The target is an acylphosphatase from Ligilactobacillus ruminis: MFDGIKKWFGQLSEPVQKEKAVLQKFSAKYQDCDKVRLHLIFYGKVQGVGFRYRSTMLANELGLTGWVKNLADGTVEMQVQGSTRAIDKLVEELSDNQFIKIDKIDDQKICINNSERKFEMAN

The starting design is a 77-residue helical minibinder: QQAAREALLRGLSPEERRLYLEILRAEMRGDNQEFDRVLDEFYRASRRGGYSEVEALRRLDDIQDVALVRAEEIRAQ

Computed backbone of the complex, before any changes:
């Protein structure tokens, strides 16, 4: 009963809840590299759980650029640019959150945007 | 846990406290769009109160977790 037993919440250690933290390794799929741009669609419990704000905070801490936005169908769309290792870390940290539940990520490599300087919310 | 939540809530400005209650209310209604919109208002309130972008994002992250846990506690009753 993880929902009713969130005692570690107040201690601010996010419990390692699920193996889903190991579903996606972009450093493996795209060969570990220092700069890539990915178009991502996140499925699951990803709206109404602070996903955009948390991902914005984490992405900027990791030196990633891009944007994130909620889509009308309940998914979250992201374009994220930086090292494959930093993108892996972003997804890992989002997956370790007790309120966010990522069921699936669709990913596509897209063209680099060399003028982009930060990560921000698009909506 | 409980002490940390109480300390966070005590540190909110009156505007931030009102918005926290709105965030909680939106979560209880399952209104995802309202929940996300009021989070934006909370962020902006923190910025007007003098917090840096990094600090305001951290405050927002903390307060949304508090609201979500509180909503779960209420639902469990």
């Amino acid at each position: 009963m993880f929902d009713g037993i969130k005692k570690w919440f107040g201690q601010l250690s996010e419990p390692v809840q699920k193996e889903k933290a190991v579903l996606q390794k972009f450093s493996a799929k795209y060969q570990d590299c220092d700069k890539v741009r990915l178009h991502l669609i996140f499925y699951g419990k990803v709206q109404g759980v602070g996903f955009r704000y948390r991902s914005t905070m984490l992405a900027n801490e990791l030196g990633l650029t891009g944007w994130v936005k909620n889509l009308a169908d309940g998914t979250v769309e992201m374009q994220v640019q930086g090292s494959t290792r930093a993108i892996d870390k972003l997804v890992e940290e989002l997956s370790d959150n007790q309120f966010i539940k990522i069921d699936k990520i669709d990913d596509q490599k897209i063209c680099i945007n060399n003028s982009e300087r930060k990560f921000e919310m698009a909506n | 846990q409980q002490a940390a939540r109480e300390a966070l809530l005590r540190g909110l400005s009156p505007e931030e406290r009102r918005l926290y209650l709105e965030i909680l209310r939106a979560e209880m209604r399952g209104d995802n769009q309202e929940f996300d919109r009021v989070l934006d208002e909370f962020y902006r309130a923190s910025r007007r109160g003098g917090y840096s972008e990094v600090e305001a994002l951290r405050r927002l992250d903390d307060i949304q977790d508090v609201a979500l846990v509180r909503a779960e506690e209420i639902r469990a009753q």

The site on the target includes a loop from Gln47 to Gly50, the helix that follows with Arg52, Tyr53, Arg54 and Met57, a helix bearing Trp8, Phe9 and Leu12, and also Asn70, Ala72 and Phe99. No binding measurements enter here; every structure and outcome is predicted. Each design is built from, and compared with, the best so far, called the reference.

Will the target be bound less tightly after A4L/R5I/L57S/L60Y?

Yes, less tightly, by prediction. Two changes lie in binder helix 1 and two in helix 4. Neither this design nor the start can be placed reliably on the target, so contacts offer no explanation.

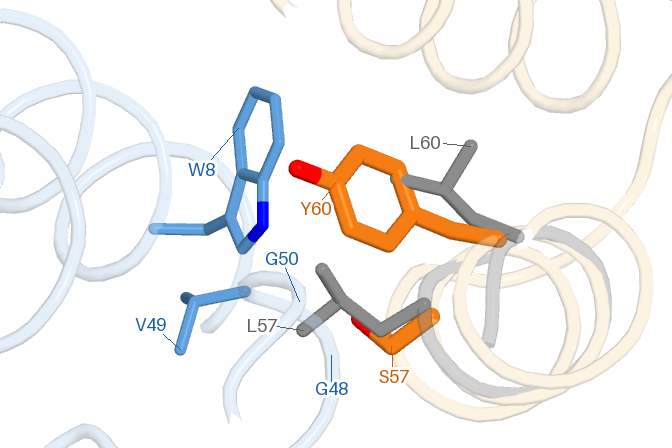
L57S/L60Y is overlaid near target Trp8 and Val49, with old side chains gray, new ones orange and target residues blue. Throughout, dashed lines are the polar contacts of just the one model drawn; the text counts only contacts that most of the models share.

Is Q1S a favourable change for binding the target?

It is predicted to be neutral. The binder's first residue becomes smaller but stays polar, and the binding position remains uncertain.

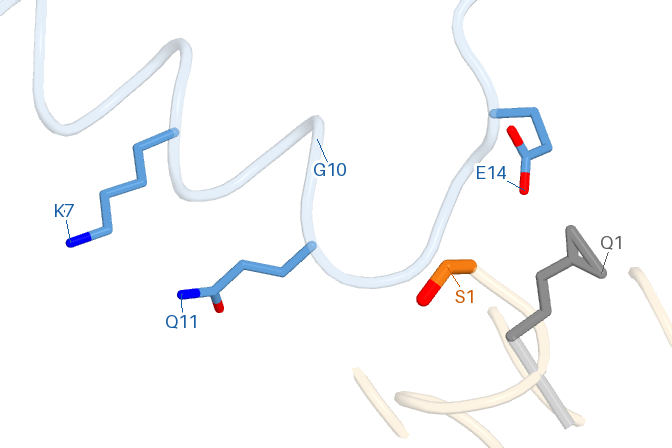
Q1S is shown with target Lys7, Gln11 and Glu14.

Which better describes the R58N/L60A design: a stronger binder than the reference, or a weaker one?

A weaker one, as modelled. Binder helix 4 gives up a positive charge and some hydrophobic bulk, but without a dependable pose the cause is unclear. The start remains the reference.

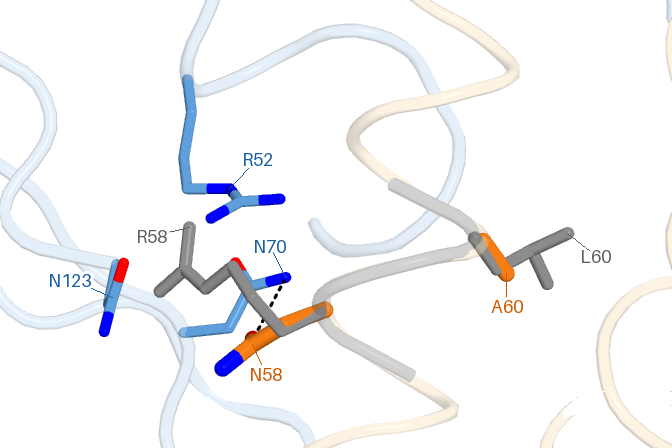
R58N/L60A is overlaid near target Arg52, Asn70 and Asn123.

Should the D61L/L68S design bind the target worse than the reference?

No, it is predicted to bind far better, and it becomes the reference. A well-defined complex emerges, with binder helix 4 setting Leu61 against target Tyr53, Arg54 and Met57, and Ser68 against target Phe99. Leucine plausibly suits this patch of aromatic ring, methionine and arginine stalk, where burying aspartate would mean stripping water from a charge. The two changes arrive together, however, so neither can take sole credit.

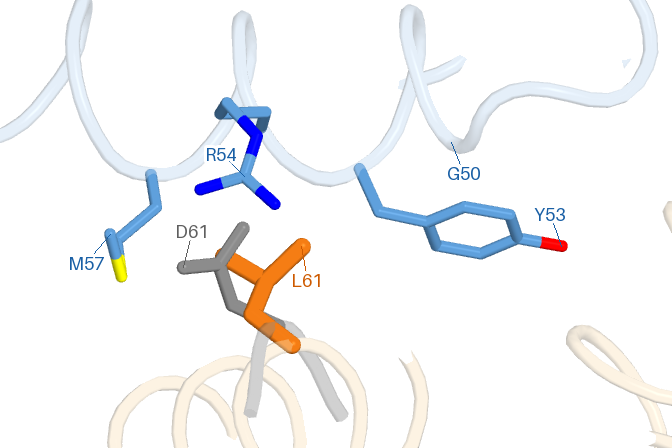
D61L is shown with target Gly50, Tyr53, Arg54 and Met57.

Would D36Q/Q64I be preferred over the reference for engaging the target?

No, the reference is expected to bind far better. There, binder Asp36 in helix 3 hydrogen-bonds to the backbone of target Gly48, while binder Gln64 in helix 4 bonds to target Arg54 and the Val49 backbone and touches Phe99. Isoleucine's side chain cannot hydrogen-bond, and glutamine differs from aspartate in reach and charge. Either could explain why the design has no reliable placement.

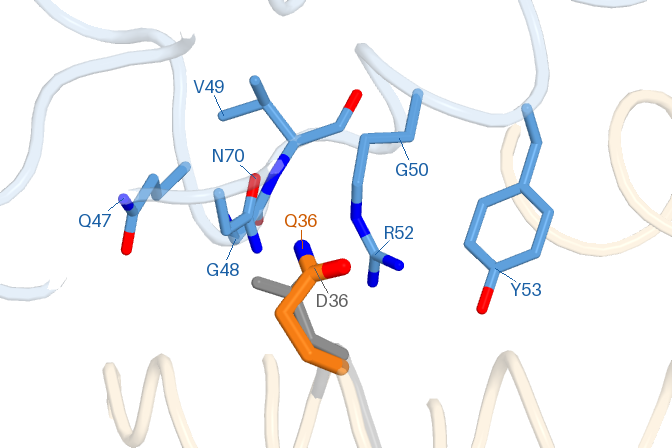
D36Q is overlaid near target Gly48, Val49, Arg52 and Asn70.

Would Y43V tighten or loosen the grip on the target?

Loosen it greatly, in the prediction, and the pose becomes uncertain. Binder Tyr43, in helix 3, has no consistent target contact in the reference, so contacts do not explain this. Valine is smaller and a poor helix former, and may support the binder's shape less well.

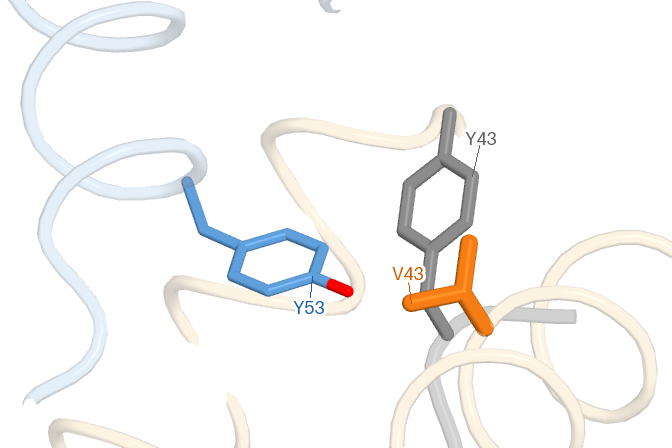
Y43V is overlaid near target Tyr53.

Will the target be held less tightly after N32Q/D40H?

Yes, far less tightly, as computed. In binder helix 3, Gln32 rests on target Gly48 just as Asn32 does. A backbone hydrogen bond between binder Asp40 and target Tyr53 gives way to a hydrogen bond from His40 to the same residue. Such similar contacts hardly account for the drop, though losing a negative charge near the target's arginines may contribute.

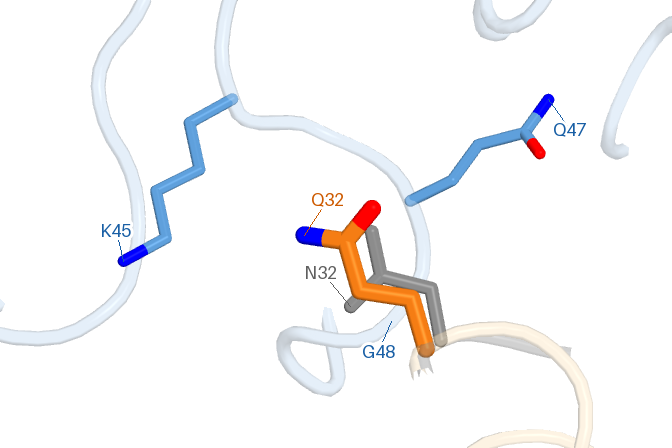
N32Q is shown with target Lys45, Gln47 and Gly48.

Is D36V/L60V/L61Y/S68W favourable for binding?

No, it is predicted to be strongly unfavourable, leaving no trustworthy pose. Valine cannot reproduce the hydrogen bond from binder Asp36 to target Gly48. In binder helix 4, Leu60, which lies on target Tyr53, shrinks, while Leu61 and Ser68 become large aromatics that may crowd the target helix and Phe99. These effects cannot be separated.

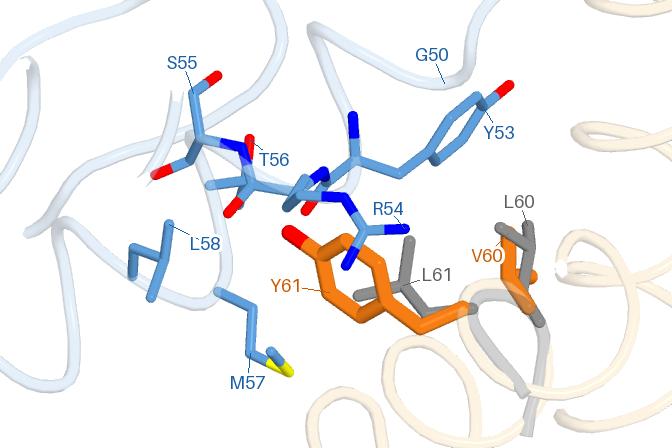
L60V/L61Y is overlaid near target Tyr53, Arg54 and Met57.

Is the L21E/V54A/L61D/D65E design a stronger binder than the reference, or a weaker one?

A much weaker one, by prediction, with no settled placement. Binder Leu21 and Val54 have no lasting target contacts, whereas binder Asp65 forms a salt bridge with target Arg54. Glutamate keeps that charge at a longer reach. Putting aspartate back where Leu61 meets target Tyr53 and Met57 is a likely culprit, although it is not tested alone.

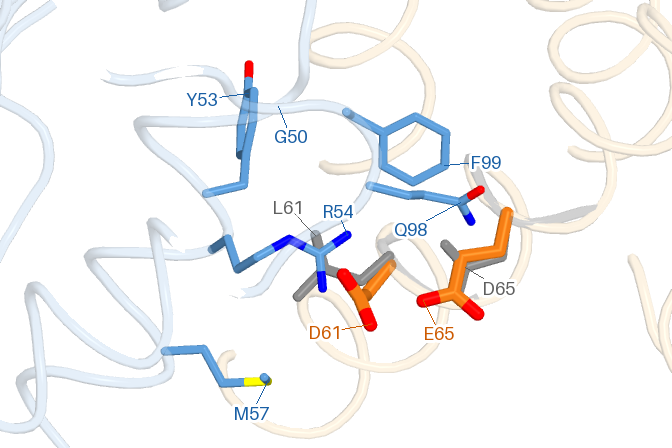
L61D/D65E is overlaid near target Tyr53, Arg54, Met57 and Phe99.

Should L57M make the design bind worse than the reference?

No, predicted binding is far better, and this design becomes the reference. In binder helix 4, Leu57 touches target Tyr53 and Met57; methionine keeps both and also reaches target Thr56. Its longer, flexible chain probably follows the helix surface more closely. Elsewhere, binder Asn32 picks up target Gln47, while binder Leu39 and Leu61 lose touch with target Tyr53.

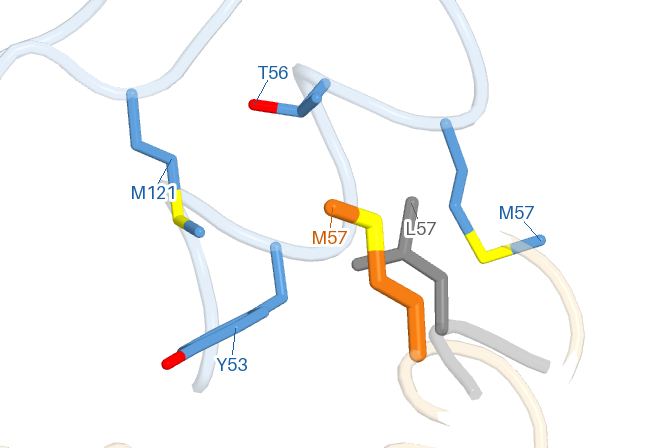
L57M is shown with target Tyr53, Thr56, Met57 and Met121.

Would I23M be preferred over the reference for engaging the target?

No; neither is expected to bind noticeably better, so the reference stays. This position in binder helix 2 makes no stable target contact with either side chain. Binder Leu61 regains target Tyr53, while binder Gln64 lets go of target Arg54 and Phe99.

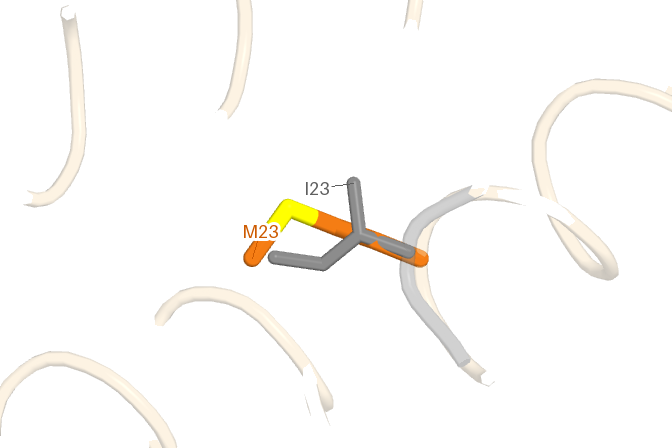
I23M is shown with no target residue close enough to draw.

Would A45V/L60A/D65A/V69M tighten or loosen the grip?

Tighten it, as modelled, and all four changes pass into the reference. In binder helix 4, Ala60 stays on target Tyr53, Ala65 stays on target Phe99, and Met69 reaches Phe99 where valine does not. An uncharged, hydrophobic surround plausibly suits that ring, though no change is isolated. Binder position 45, in helix 3, still lacks a regular target partner.

The pose also shifts. Binder Gln33 gains a hydrogen bond to the backbone of target Ala72, and binder Leu39 and Leu61 meet target Tyr53 and Gly50 respectively. Binder Gln64 gives up its hydrogen bonds to target Val49 and Arg54 and its contact with Phe99, so these appear dispensable here.

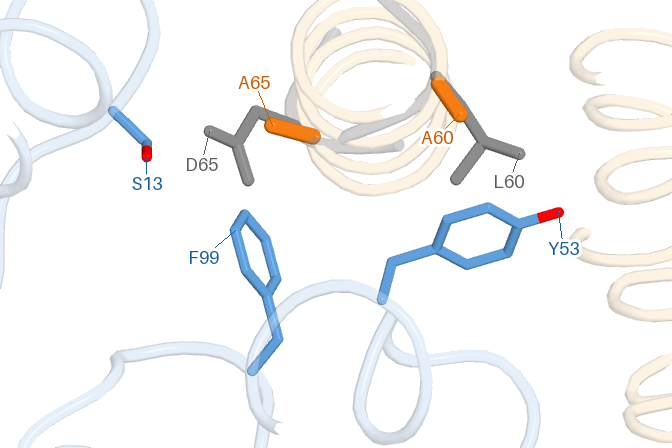
L60A/D65A is overlaid near target Ser13, Tyr53 and Phe99.

Will the target be bound less tightly after F35L/A65N?

Yes, less tightly, by prediction. In binder helix 3, Leu35 keeps phenylalanine's contact with target Gly48, but binder Asn65 only grazes target Phe99, where alanine sits closely. The binder shifts: Met69 leaves target Phe99, Gln33 loses its bond to target Ala72, and Gln64 leaves target Gly50. New hydrogen bonds, from binder Leu39 to target Tyr53 and binder Gln64 to target Gly48, apparently do not compensate. A polar residue may suit Phe99 poorly, though F35L could share the blame.

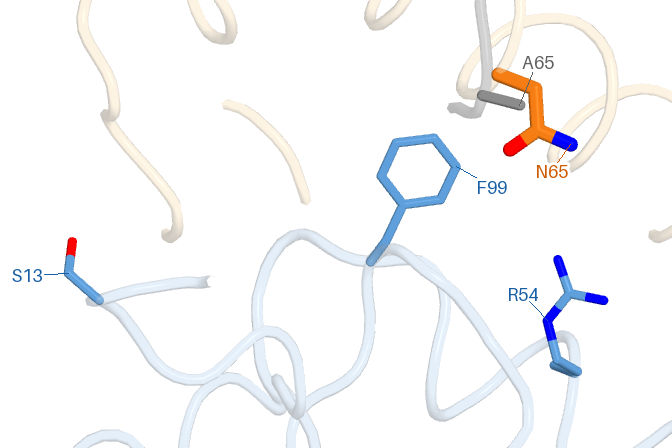
A65N is shown with target Ser13, Arg54 and Phe99.

Is Q1E/R59Y/A60E/L61M a favourable set of changes?

No, it is computed to be highly unfavourable, and the binder can no longer be placed with confidence. Binder Gln1 and Arg59 have no persistent target contacts, but Ala60 lies against target Tyr53, and Leu61 nestles among target Phe9, Gly50, Tyr53 and Arg54. Adding a charge at 60 or reshaping 61 could disrupt this central packing.

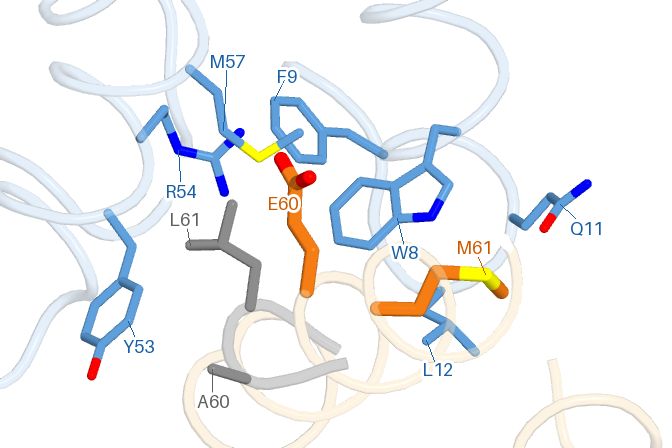
A60E/L61M is overlaid near target Phe9, Tyr53, Arg54 and Met57.

Which better describes R5Y: a stronger binder than the reference, or a weaker one?

Neither; predicted binding is about equal, and the change is not kept. In binder helix 1, Arg5 only brushes target Leu12, and after a shift in pose Tyr5 only brushes target Ile5. Such marginal contacts probably contribute little.

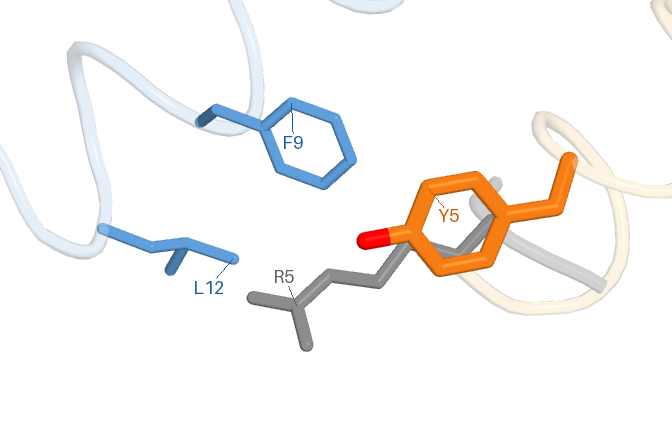
R5Y is shown with target Phe9 and Leu12.

Should the R58H/D62S design bind worse than the reference?

No, it is expected to bind about the same, and the reference stands. In binder helix 4, Arg58 leans on target Trp8 and Met57, whereas His58 just skims Met57. Binder Ser62 loses the contact that Asp62 makes with target Leu12. These contacts therefore seem to bear little load.

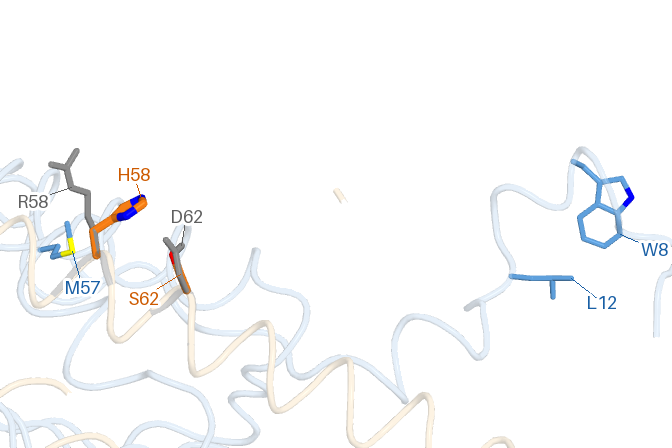
R58H/D62S is shown with target Trp8, Leu12 and Met57.

The best design overall carries A45V/L57M/L60A/D61L/D65A/L68S/V69M. It is predicted to bind far better than the start, through a confidently modelled interface.

Its sequence is: QQAAREALLRGLSPEERRLYLEILRAEMRGDNQEFDRVLDEFYRVSRRGGYSEVEAMRRALDIQAVASMRAEEIRAQ

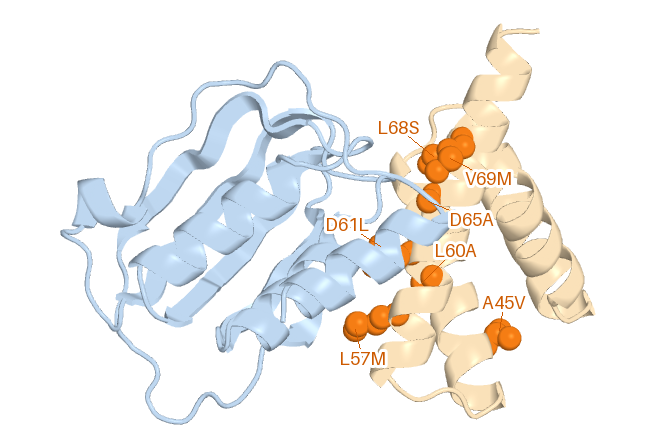
The whole final complex is shown with the target pale blue, the binder pale orange and side chains that differ from the start as orange spheres.

For this target, the predictions favour a hydrophobic face on binder helix 4. Flexible Met57 spans target Tyr53, Thr56 and Met57, and is the only gain traced to a single change. Leu61 fits among target Phe9, Gly50, Tyr53 and Arg54, and alanine suffices at 60 in this setting. Around target Phe99, the favoured arrangement is small side chains at binder positions 65 and 68 with methionine at 69.

On binder helix 3, the predictions favour keeping Tyr43, which ends up beside Leu39 on target Tyr53, along with the polar partners: Asp36 for the target's Gly48 backbone and Asn70, Asp40 for target Arg52 and Tyr53, and Gln33 for the target's Ala72 backbone. Binder positions 1, 5, 23, 58 and 62 appear more tolerant. The predictions argue directly against valine at 43. Less certainly, because the changes come in groups, they argue against replacing Asp36 or Asp40, placing a negative charge at 60 or 61, putting bulky aromatics at 61 and 68, or using asparagine at 65.